Mutational analysis of a minibinder against a bacterial nucleoprotein/polynucleotide-associated enzyme

The binder covers a surface of a bacterial nucleoprotein/polynucleotide-associated enzyme formed by beta strands, one helix and loop residues near the C terminus. All structures here are computed, and each effect reflects how a predicted interface scores, with nothing measured.

Target sequence: MQNLRDKLLKAGLVTEKQAQEAAKEQRQGSARKHREREKQTSEEERQRQEAFAARETELAEERRKEAAKQAEARMQSERARRLRQLVETHRIREAGEISFHYVRRSGKIGRLDVSLQTQKDLEQGAAAVVEDPGSPDCAVVPGEAAKRIYQVDPQAIRFWYGPEKPIGFSDAGE

Starting binder: SDEERIQKLNFEIFDLQREGLFTKEEFEEFFEEKKPVYDIENDVESLIEFFELFIEYVRRRNQ

Folding the sequences together gives this model.
């Protein structure tokens, strides 16, 4: 049997003291590895706990954002329903031969054909042009309905002229 | 603002029509003639130019 250690002892190349120092260093190396594994295990447990807490925080934030999104959608649906009801109830259905152009919320040009009476009402602020949620075209409503529509969504009013400029007749063209 | 400019011109056209100086058919004919040249539905400046041309046409014809 040929061990390198035995060969060196037989040849006189290493003393017995040198062999004992090598054995001591081997034992100390094993103890150091054991302490390093325990430290790594504790660190890994802490990292797992931190990752779990971070994920729970992320999920809670996602739930809050989704709840806010759902609440916003419900409020927008309620507003649209109220606007539709106000427009349907109060819209002036008479058409006529007078063209009236307005700027949509999108910035594009819309057109209504109105009666002479409606033209006069628009000039005097007794009528307004408002968005109709059920139609791509705006509708004309009396000024009293426009006041109620303004309280629901001021931006739904596309035109409302008057000497006192009602609440919601804004600097929108600026 | 562009909205205010358009509404001022709307009211000038209302005045001319109320005075009987043009008919709806004349307005529509003028509109259709100019529509291919001007992007009236999507360009505010084009609509303003159209209104100014129509107002001048009506006023000049009725001098």
């Amino acid at each position: 049997m040929q061990n390198l250690r035995d060969k060196l002892l037989k040849a006189g190349l290493v003393t017995e003291k040198q062999a004992q120092e090598a054995a001591k260093e081997q034992r100390q190396g094993s103890a150091r590895k054991h302490r390093e594994r325990e430290k790594q295990t504790s660190e890994e447990e802490r990292q797992r706990q931190e990752a779990f807490a971070a994920r729970e925080t992320e999920l809670a934030e996602e739930r809050r954002k989704e709840a806010a999104k759902q609440a916003e959608a419900r409020m927008q649906s309620e507003r649209a329903r109220r606007l539709r009801q106000l427009v349907e109830t109060h819209r002036i259905r008479e058409a006529g031969e007078i063209s009236f152009h307005y700027v949509r919320r999108s910035g594009k040009i819309g057109r209504l054909d109105v009666s002479l009476q409606t033209q006069k009402d628009l000039e005097q602020g007794a009528a307004a042009v408002v968005e109709d949620p059920g139609s791509p075209d705006c509708a004309v409503v009396p000024g009293e309905a426009a006041k109620r529509i303004y309280q629901v969504d001021p931006q739904a009013i596309r035109f409302w002229y008057g000497p006192e400029k009602p609440i919601g007749f804004s600097d929108a063209g600026e | 603002s562009d909205e205010e400019r358009i509404q001022k011109l709307n009211f000038e056209i209302f005045d001319l029509q109320r005075e009987g100086l043009f008919t709806k058919e004349e307005f529509e004919e003028f509109f259709e003639e100019k529509k291919p040249v001007y992007d009236i539905e999507n360009d505010v400046e084009s609509l303003i130019e159209f209104f100014e041309l129509f107002i001048e046409y009506v006023r000049r014809r009725n001098q």

Mutations are always in the 63-residue helical binder, and residues numbered above 63 belong to the target. Each mutant is built on and compared with the baseline, the best design so far.

F31Q/V44T alters helices 2 and 3 of the starting design, which has no reliable placement from which to read contacts. The pair is predicted to boost binding and becomes the baseline. Thr44 rests against target Ile109, while Gln31 only grazes Arg111. Both positions become more polar, but their contributions cannot be separated.

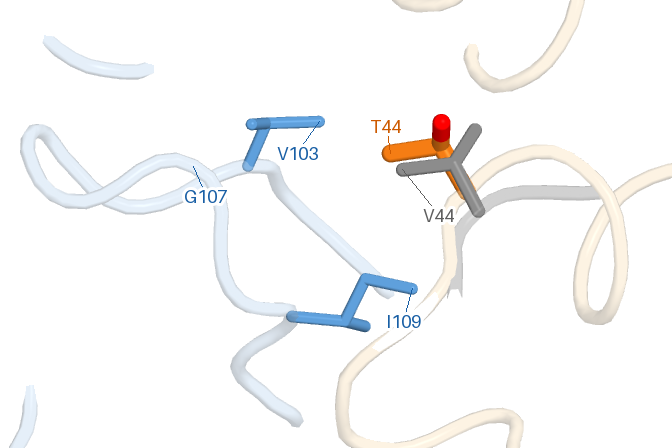
V44T with target Val103, Gly107 and Ile109; close-ups show the old side chain in gray, the new in orange and target residues in blue. Dashes in these pictures mark polar contacts in a single prediction; the description keeps to bonds found in a majority of the models.

F27Y/T44Y replaces Phe27, which lies against target His101, and Thr44, which meets Ile109. The modelled interaction gets weaker. Tyr27 adds Ser99, Tyr44 adds Val103 and a hydrogen bond to the Gly107 backbone, and Gln31 bonds to Arg111. These extra contacts do not explain the decline.

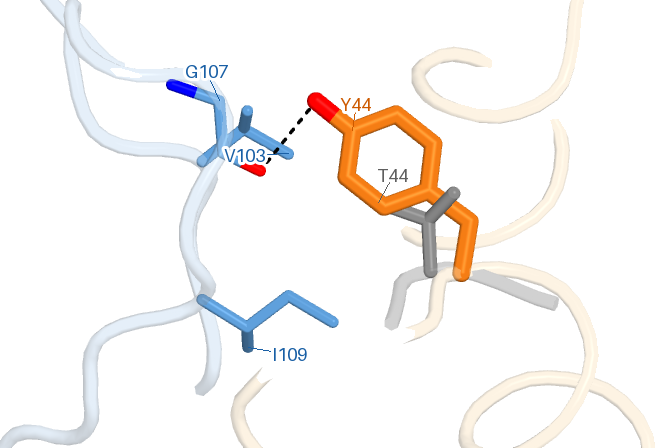
T44Y with target Val103, Gly107 and Ile109.

E3D/E28A changes two salt-bridging glutamates: Glu3 pairs with target Arg158 and touches Val103, and Glu28 pairs with Arg111. The mutant is expected to reduce affinity sharply, and its placement becomes uncertain. Shortening one acid and removing the other may disrupt both bridges.

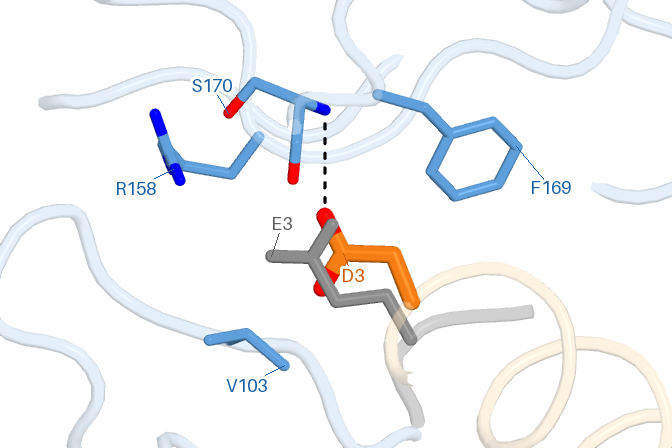
E3D with target Val103, Arg158, Phe169 and Ser170.

In Q7V/I40K, the outgoing Gln7 hydrogen-bonds to the target His101 backbone and contacts Phe159, while Ile40 brushes Ile109. The change is computed to be highly unfavorable, leaving no dependable complex. Valine cannot form that side-chain bond and suits helices poorly, although Lys40 could equally be responsible.

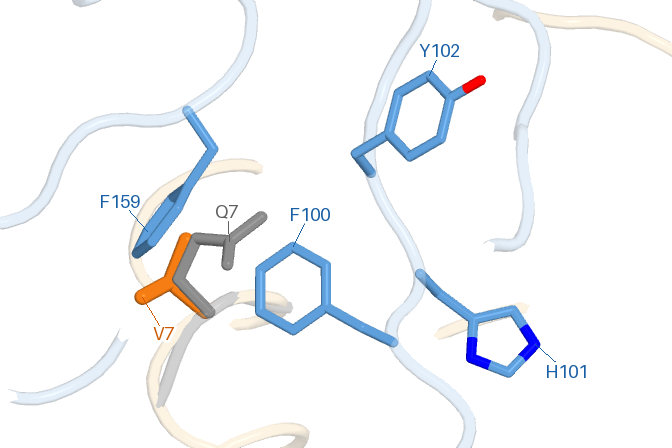
Q7V overlaid on the baseline pose, with target Phe100, His101, Tyr102 and Phe159.

E3L/K24N removes the acid paired with target Arg158 and shortens Lys24, which lies along Glu97. Predicted binding diminishes greatly, and no clear binding mode remains. Lost charge complementarity is a plausible cause.

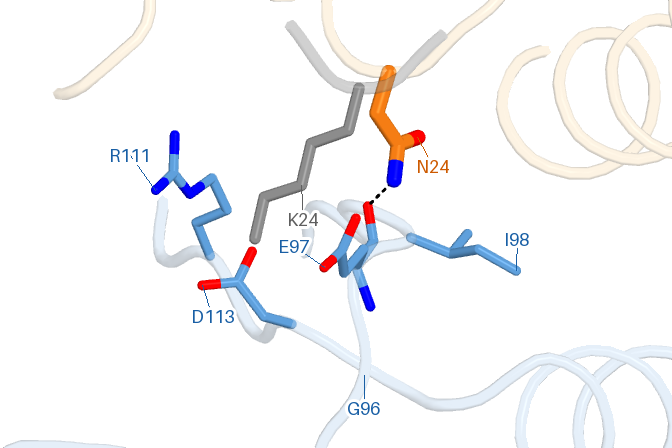
K24N with target Gly96, Glu97, Ile98, Arg111 and Asp113.

Q17D/I40K puts charges in place of Gln17, which contacts target Ile98, and Ile40, at the edge of Ile109. The mutant is far inferior by the score and cannot be placed reliably. Asp17 may be repelled by Glu97, but Lys40, shared with Q7V/I40K, is also suspect.

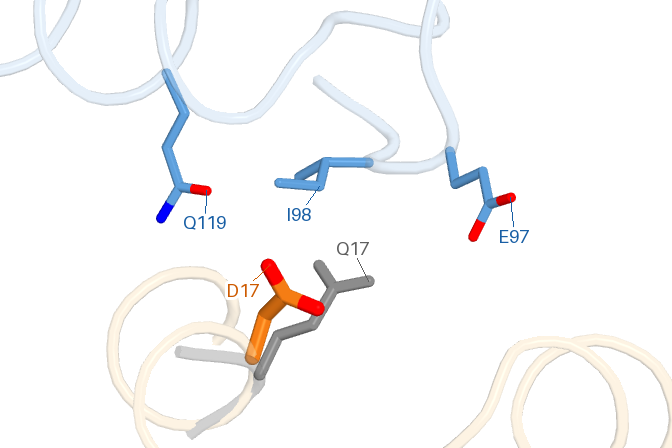
Q17D overlaid on the baseline pose, with target Glu97, Ile98 and Gln119.

E3P/F11I replaces Glu3, the partner of target Arg158, and Phe11, which sits against Glu123, Phe159 and Tyr161. The modelled interaction becomes much weaker, with no settled orientation. Proline cannot keep the salt bridge, and isoleucine probably fills the aromatic site less well.

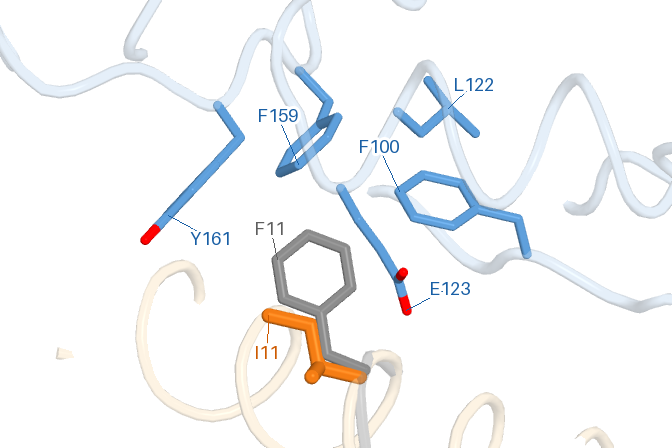
F11I overlaid on the baseline pose, with target Phe100, Leu122, Glu123, Phe159 and Tyr161.

Q7F/Q31Y substitutes rings for Gln7, at target His101 and Phe159, and Gln31, near Arg111. The pair is expected to enhance affinity and is carried forward. Phe7 gives up the backbone hydrogen bond but nestles among Phe100, Tyr102, Phe159, Gly168 and Phe169, while Tyr31 skims His101. Binder Asn10 and Phe11 gain contacts, although Gln17 and Thr44 lose some and the Arg18 salt bridge to Glu123 disappears. Better seating of helix 1 may contribute, but neither mutation is tested alone.

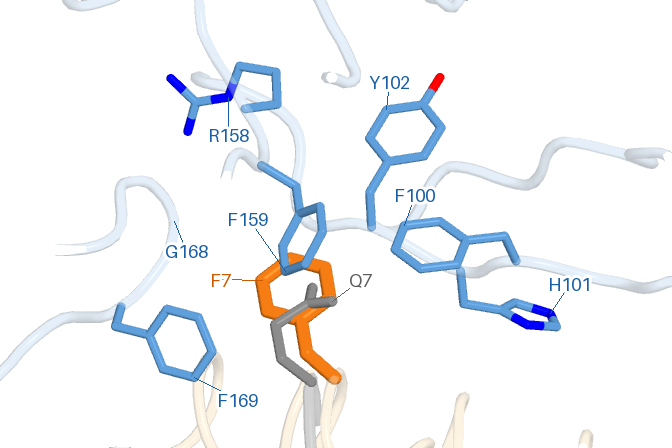
Q7F with target Phe100, His101, Tyr102, Phe159 and Phe169.

E4Q/E41D alters Glu4, which leans on target Phe169, and Glu41, whose backbone hydrogen-bonds to that of Ile109. Predicted affinity is essentially unchanged, so the baseline stays. Gln4 makes no lasting contact, suggesting that this one is dispensable, and Asp41 keeps the backbone bond.

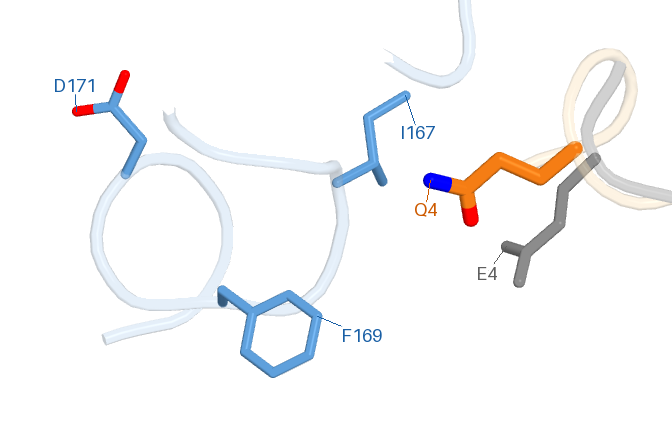
E4Q with target Ile167, Phe169 and Asp171.

E4R/F11K introduces positive charges at Glu4, beside target Phe169, and Phe11, now contacting Phe100, Gln119, Glu123, Phe159 and Tyr161. This is computed to be unfavorable. Arg4 makes only glancing contacts, Lys11 forms a salt bridge with Glu123 but leaves the aromatic residues, and binder Phe7 loses part of its packing. The ion pair apparently cannot replace hydrophobic burial.

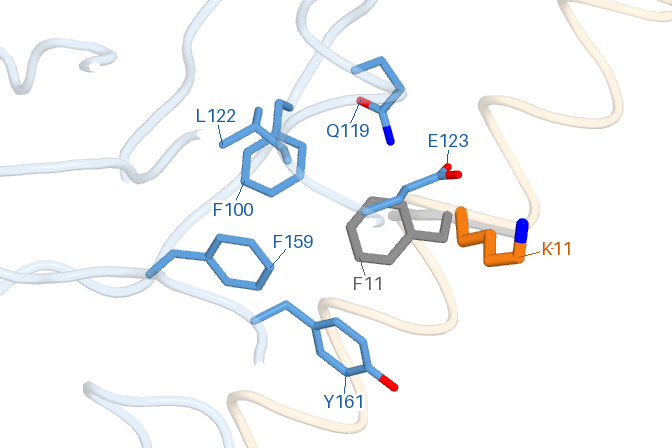
F11K with target Phe100, Gln119, Leu122, Glu123, Phe159 and Tyr161.

E4M/D43E changes Glu4, on target Phe169, and Asp43, in marginal contact with Ile109. The mutant is about level by the score and is not retained. Met4 reaches Glu174 as well as Phe169, and Glu43 remains marginal, suggesting that both positions are peripheral.

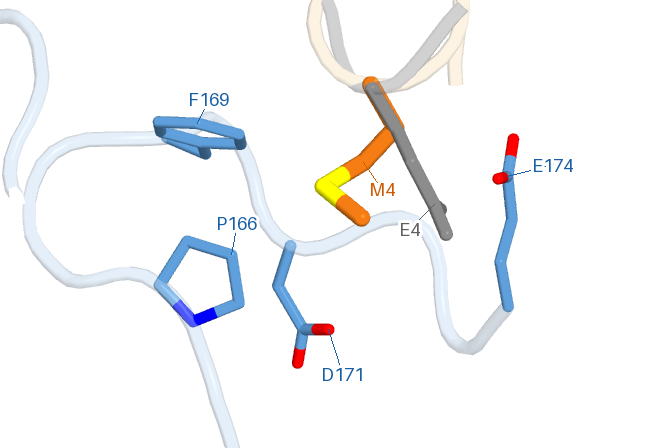
E4M with target Pro166, Phe169, Asp171 and Glu174.

Q17Y/F51M replaces Gln17, now hydrogen-bonded to the target Glu97 backbone, and Phe51, which meets His101 from helix 3. The modelled interaction gets stronger, making this the baseline. Tyr17 hydrogen-bonds to Glu97 and lies across Ile98 and Leu116, while Met51 scarcely reaches His101. Binder Ile6, Phe22 and Tyr31 gain contacts with His101, Ile98 and Arg111, respectively. Tyrosine plausibly suits a hydrophobic patch with a polar rim, though the flexible Met51 may also help the binder settle.

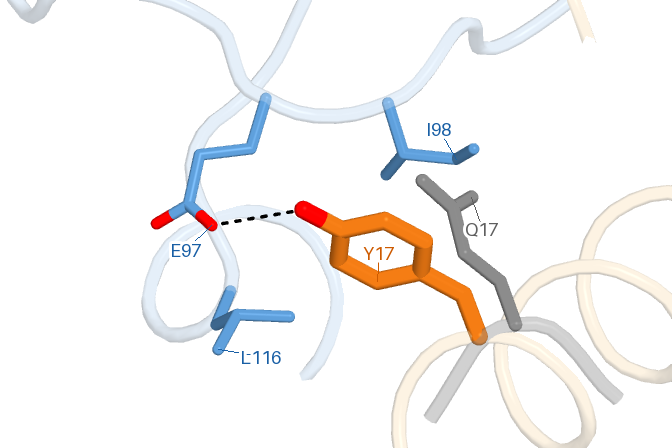
Q17Y with target Glu97, Ile98 and Leu116.

F7M/E41M places methionines at Phe7, in the target's aromatic cluster, and Glu41, the backbone partner of Ile109. Expected affinity hardly moves, and the baseline stands. Met7 keeps the same aromatic neighbors, and Met41 retains the bond while adding packing against Ile109. A ring at position 7 seems unnecessary.

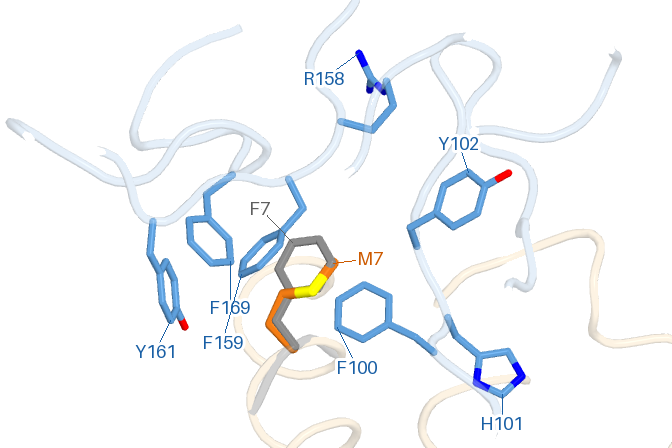
F7M with target Phe100, Tyr102, Phe159 and Phe169.

E4Q/F7G neutralizes Glu4, on target Phe169, and deletes the side chain contacting Phe100, Tyr102, Phe159 and Phe169. The change is computed to be roughly neutral and is not adopted. Gln4 still meets Phe169, Gly7 only grazes Phe159, and binder Phe14 gains Glu123. The contacts do not explain this tolerance, which cautions against crediting the earlier gain to Phe7 packing.

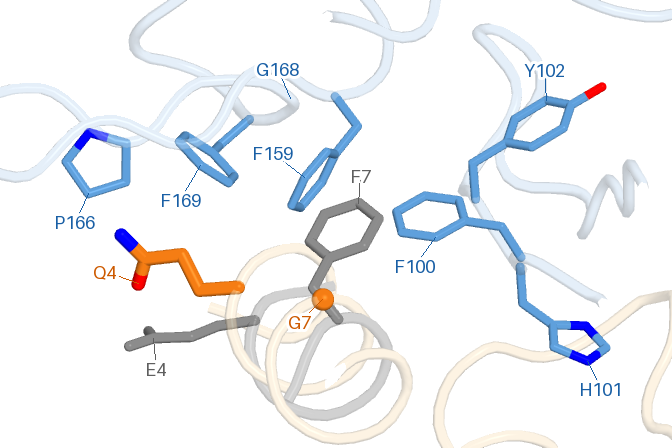
E4Q/F7G with target Phe100, Tyr102, Phe159 and Phe169.

I40T/L47A shrinks Ile40, which lightly touches target Ile109, and Leu47, which spans His101 and Ile109. It is predicted to diminish binding severely, and the complex is no longer well defined. Leu47 may anchor helix 3 on the strands, but every mutant altering Ile40 has also fared badly.

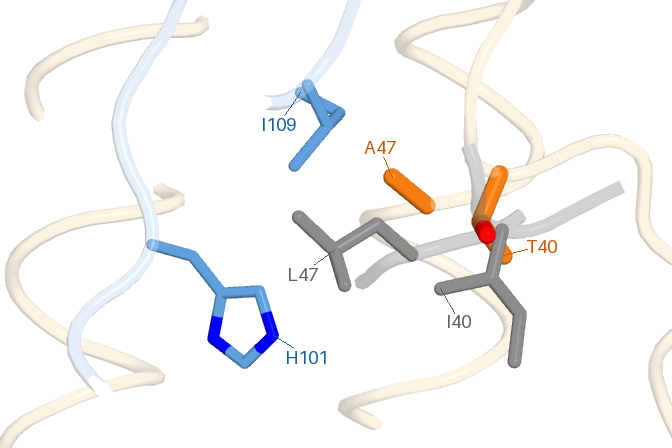
I40T/L47A with target His101 and Ile109.

S1W/N10E changes Ser1, which has no persistent contact, and Asn10, which sits against target Phe100 and His101 and hydrogen-bonds to the His101 backbone. Expected affinity falls steeply, with no trustworthy placement. Glutamate is longer and lacks the amide's hydrogen-bond donor, so it probably fits this strand poorly.

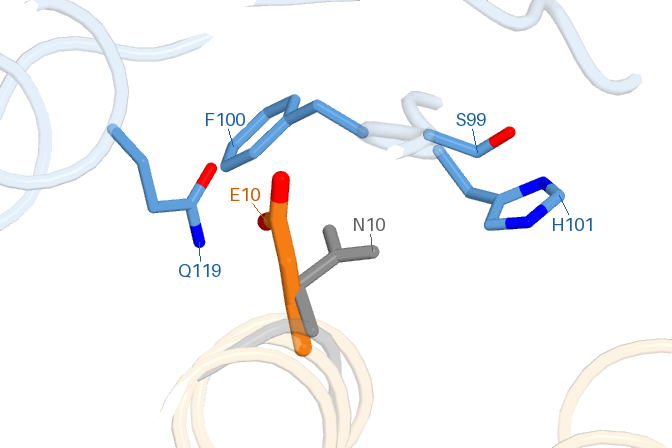
N10E overlaid on the baseline pose, with target Ser99, Phe100, His101 and Gln119.

E3V/R18W replaces Glu3, now against target Val103 and Ser170, and Arg18, just within reach of Leu116. The modelled interaction is about as strong, and the baseline is kept. Val3 contacts Val103 and Phe169, and Trp18 covers Leu116 and Lys120, but binder Phe11 loses Phe100, Gln119 and Leu122. Gains and losses may cancel.

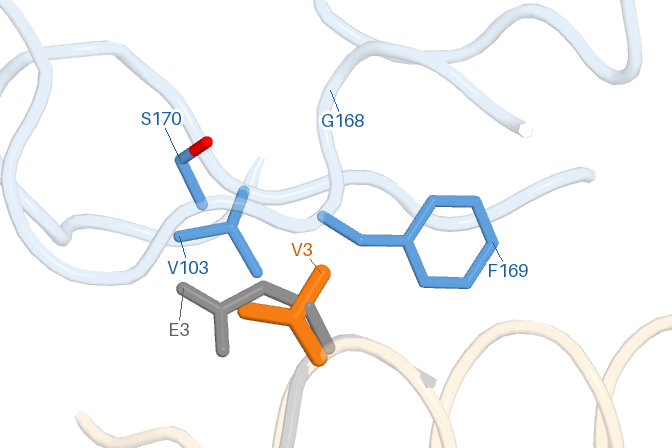
E3V with target Val103, Gly168, Phe169 and Ser170.

N10S/E28D shortens Asn10, bonded to the target His101 backbone, and Glu28, paired with Arg111 near the like-charged Asp113. The mutant is greatly inferior by the score. Asp28 preserves the salt bridge, whereas Ser10 loses the hydrogen bond, and binder Ile6 and Phe11 lose packing. Serine's short reach is the likelier cause.

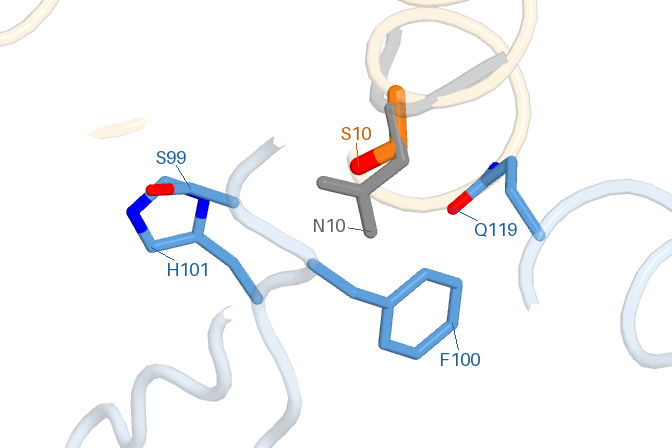
N10S with target Ser99, Phe100, His101 and Gln119.

The best design overall is the baseline established by Q17Y/F51M. It carries Q7F/Q17Y/F31Y/V44T/F51M relative to the start, is far superior by the score, and has a confidently predicted interface.

Final binder: SDEERIFKLNFEIFDLYREGLFTKEEFEEFYEEKKPVYDIENDTESLIEFMELFIEYVRRRNQ

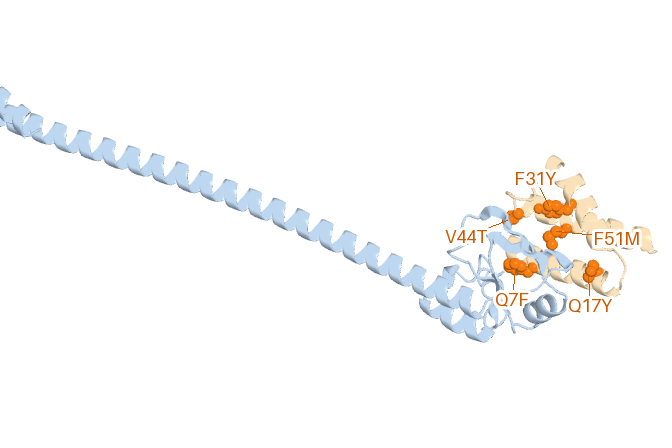
The final complex, with the target in pale blue, the binder in pale orange and side chains that differ from the start as orange spheres.

The predictions favor a binder whose first helix offers an asparagine at position 10 to the target His101 backbone and a phenylalanine at 11 to Phe100, Phe159 and Tyr161, with Phe14 and Tyr17 covering Ile98 and Leu116. Support comes from Lys24 beside Glu97, an acid at 28 for Arg111, the backbone of residue 41 bonded to Ile109, and a compact Thr44 and hydrophobic Leu47 on the strands. Positions 4 and 41 accept varied side chains, and 3 and 7 tolerate substitution in the later baseline. Because the mutations come in pairs, these individual roles remain inferences. The predictions argue against replacing Asn10, Phe11 or Ile40, placing an acid at 17, truncating Glu28 or Leu47 to alanine, or adding bulk merely to gain contacts.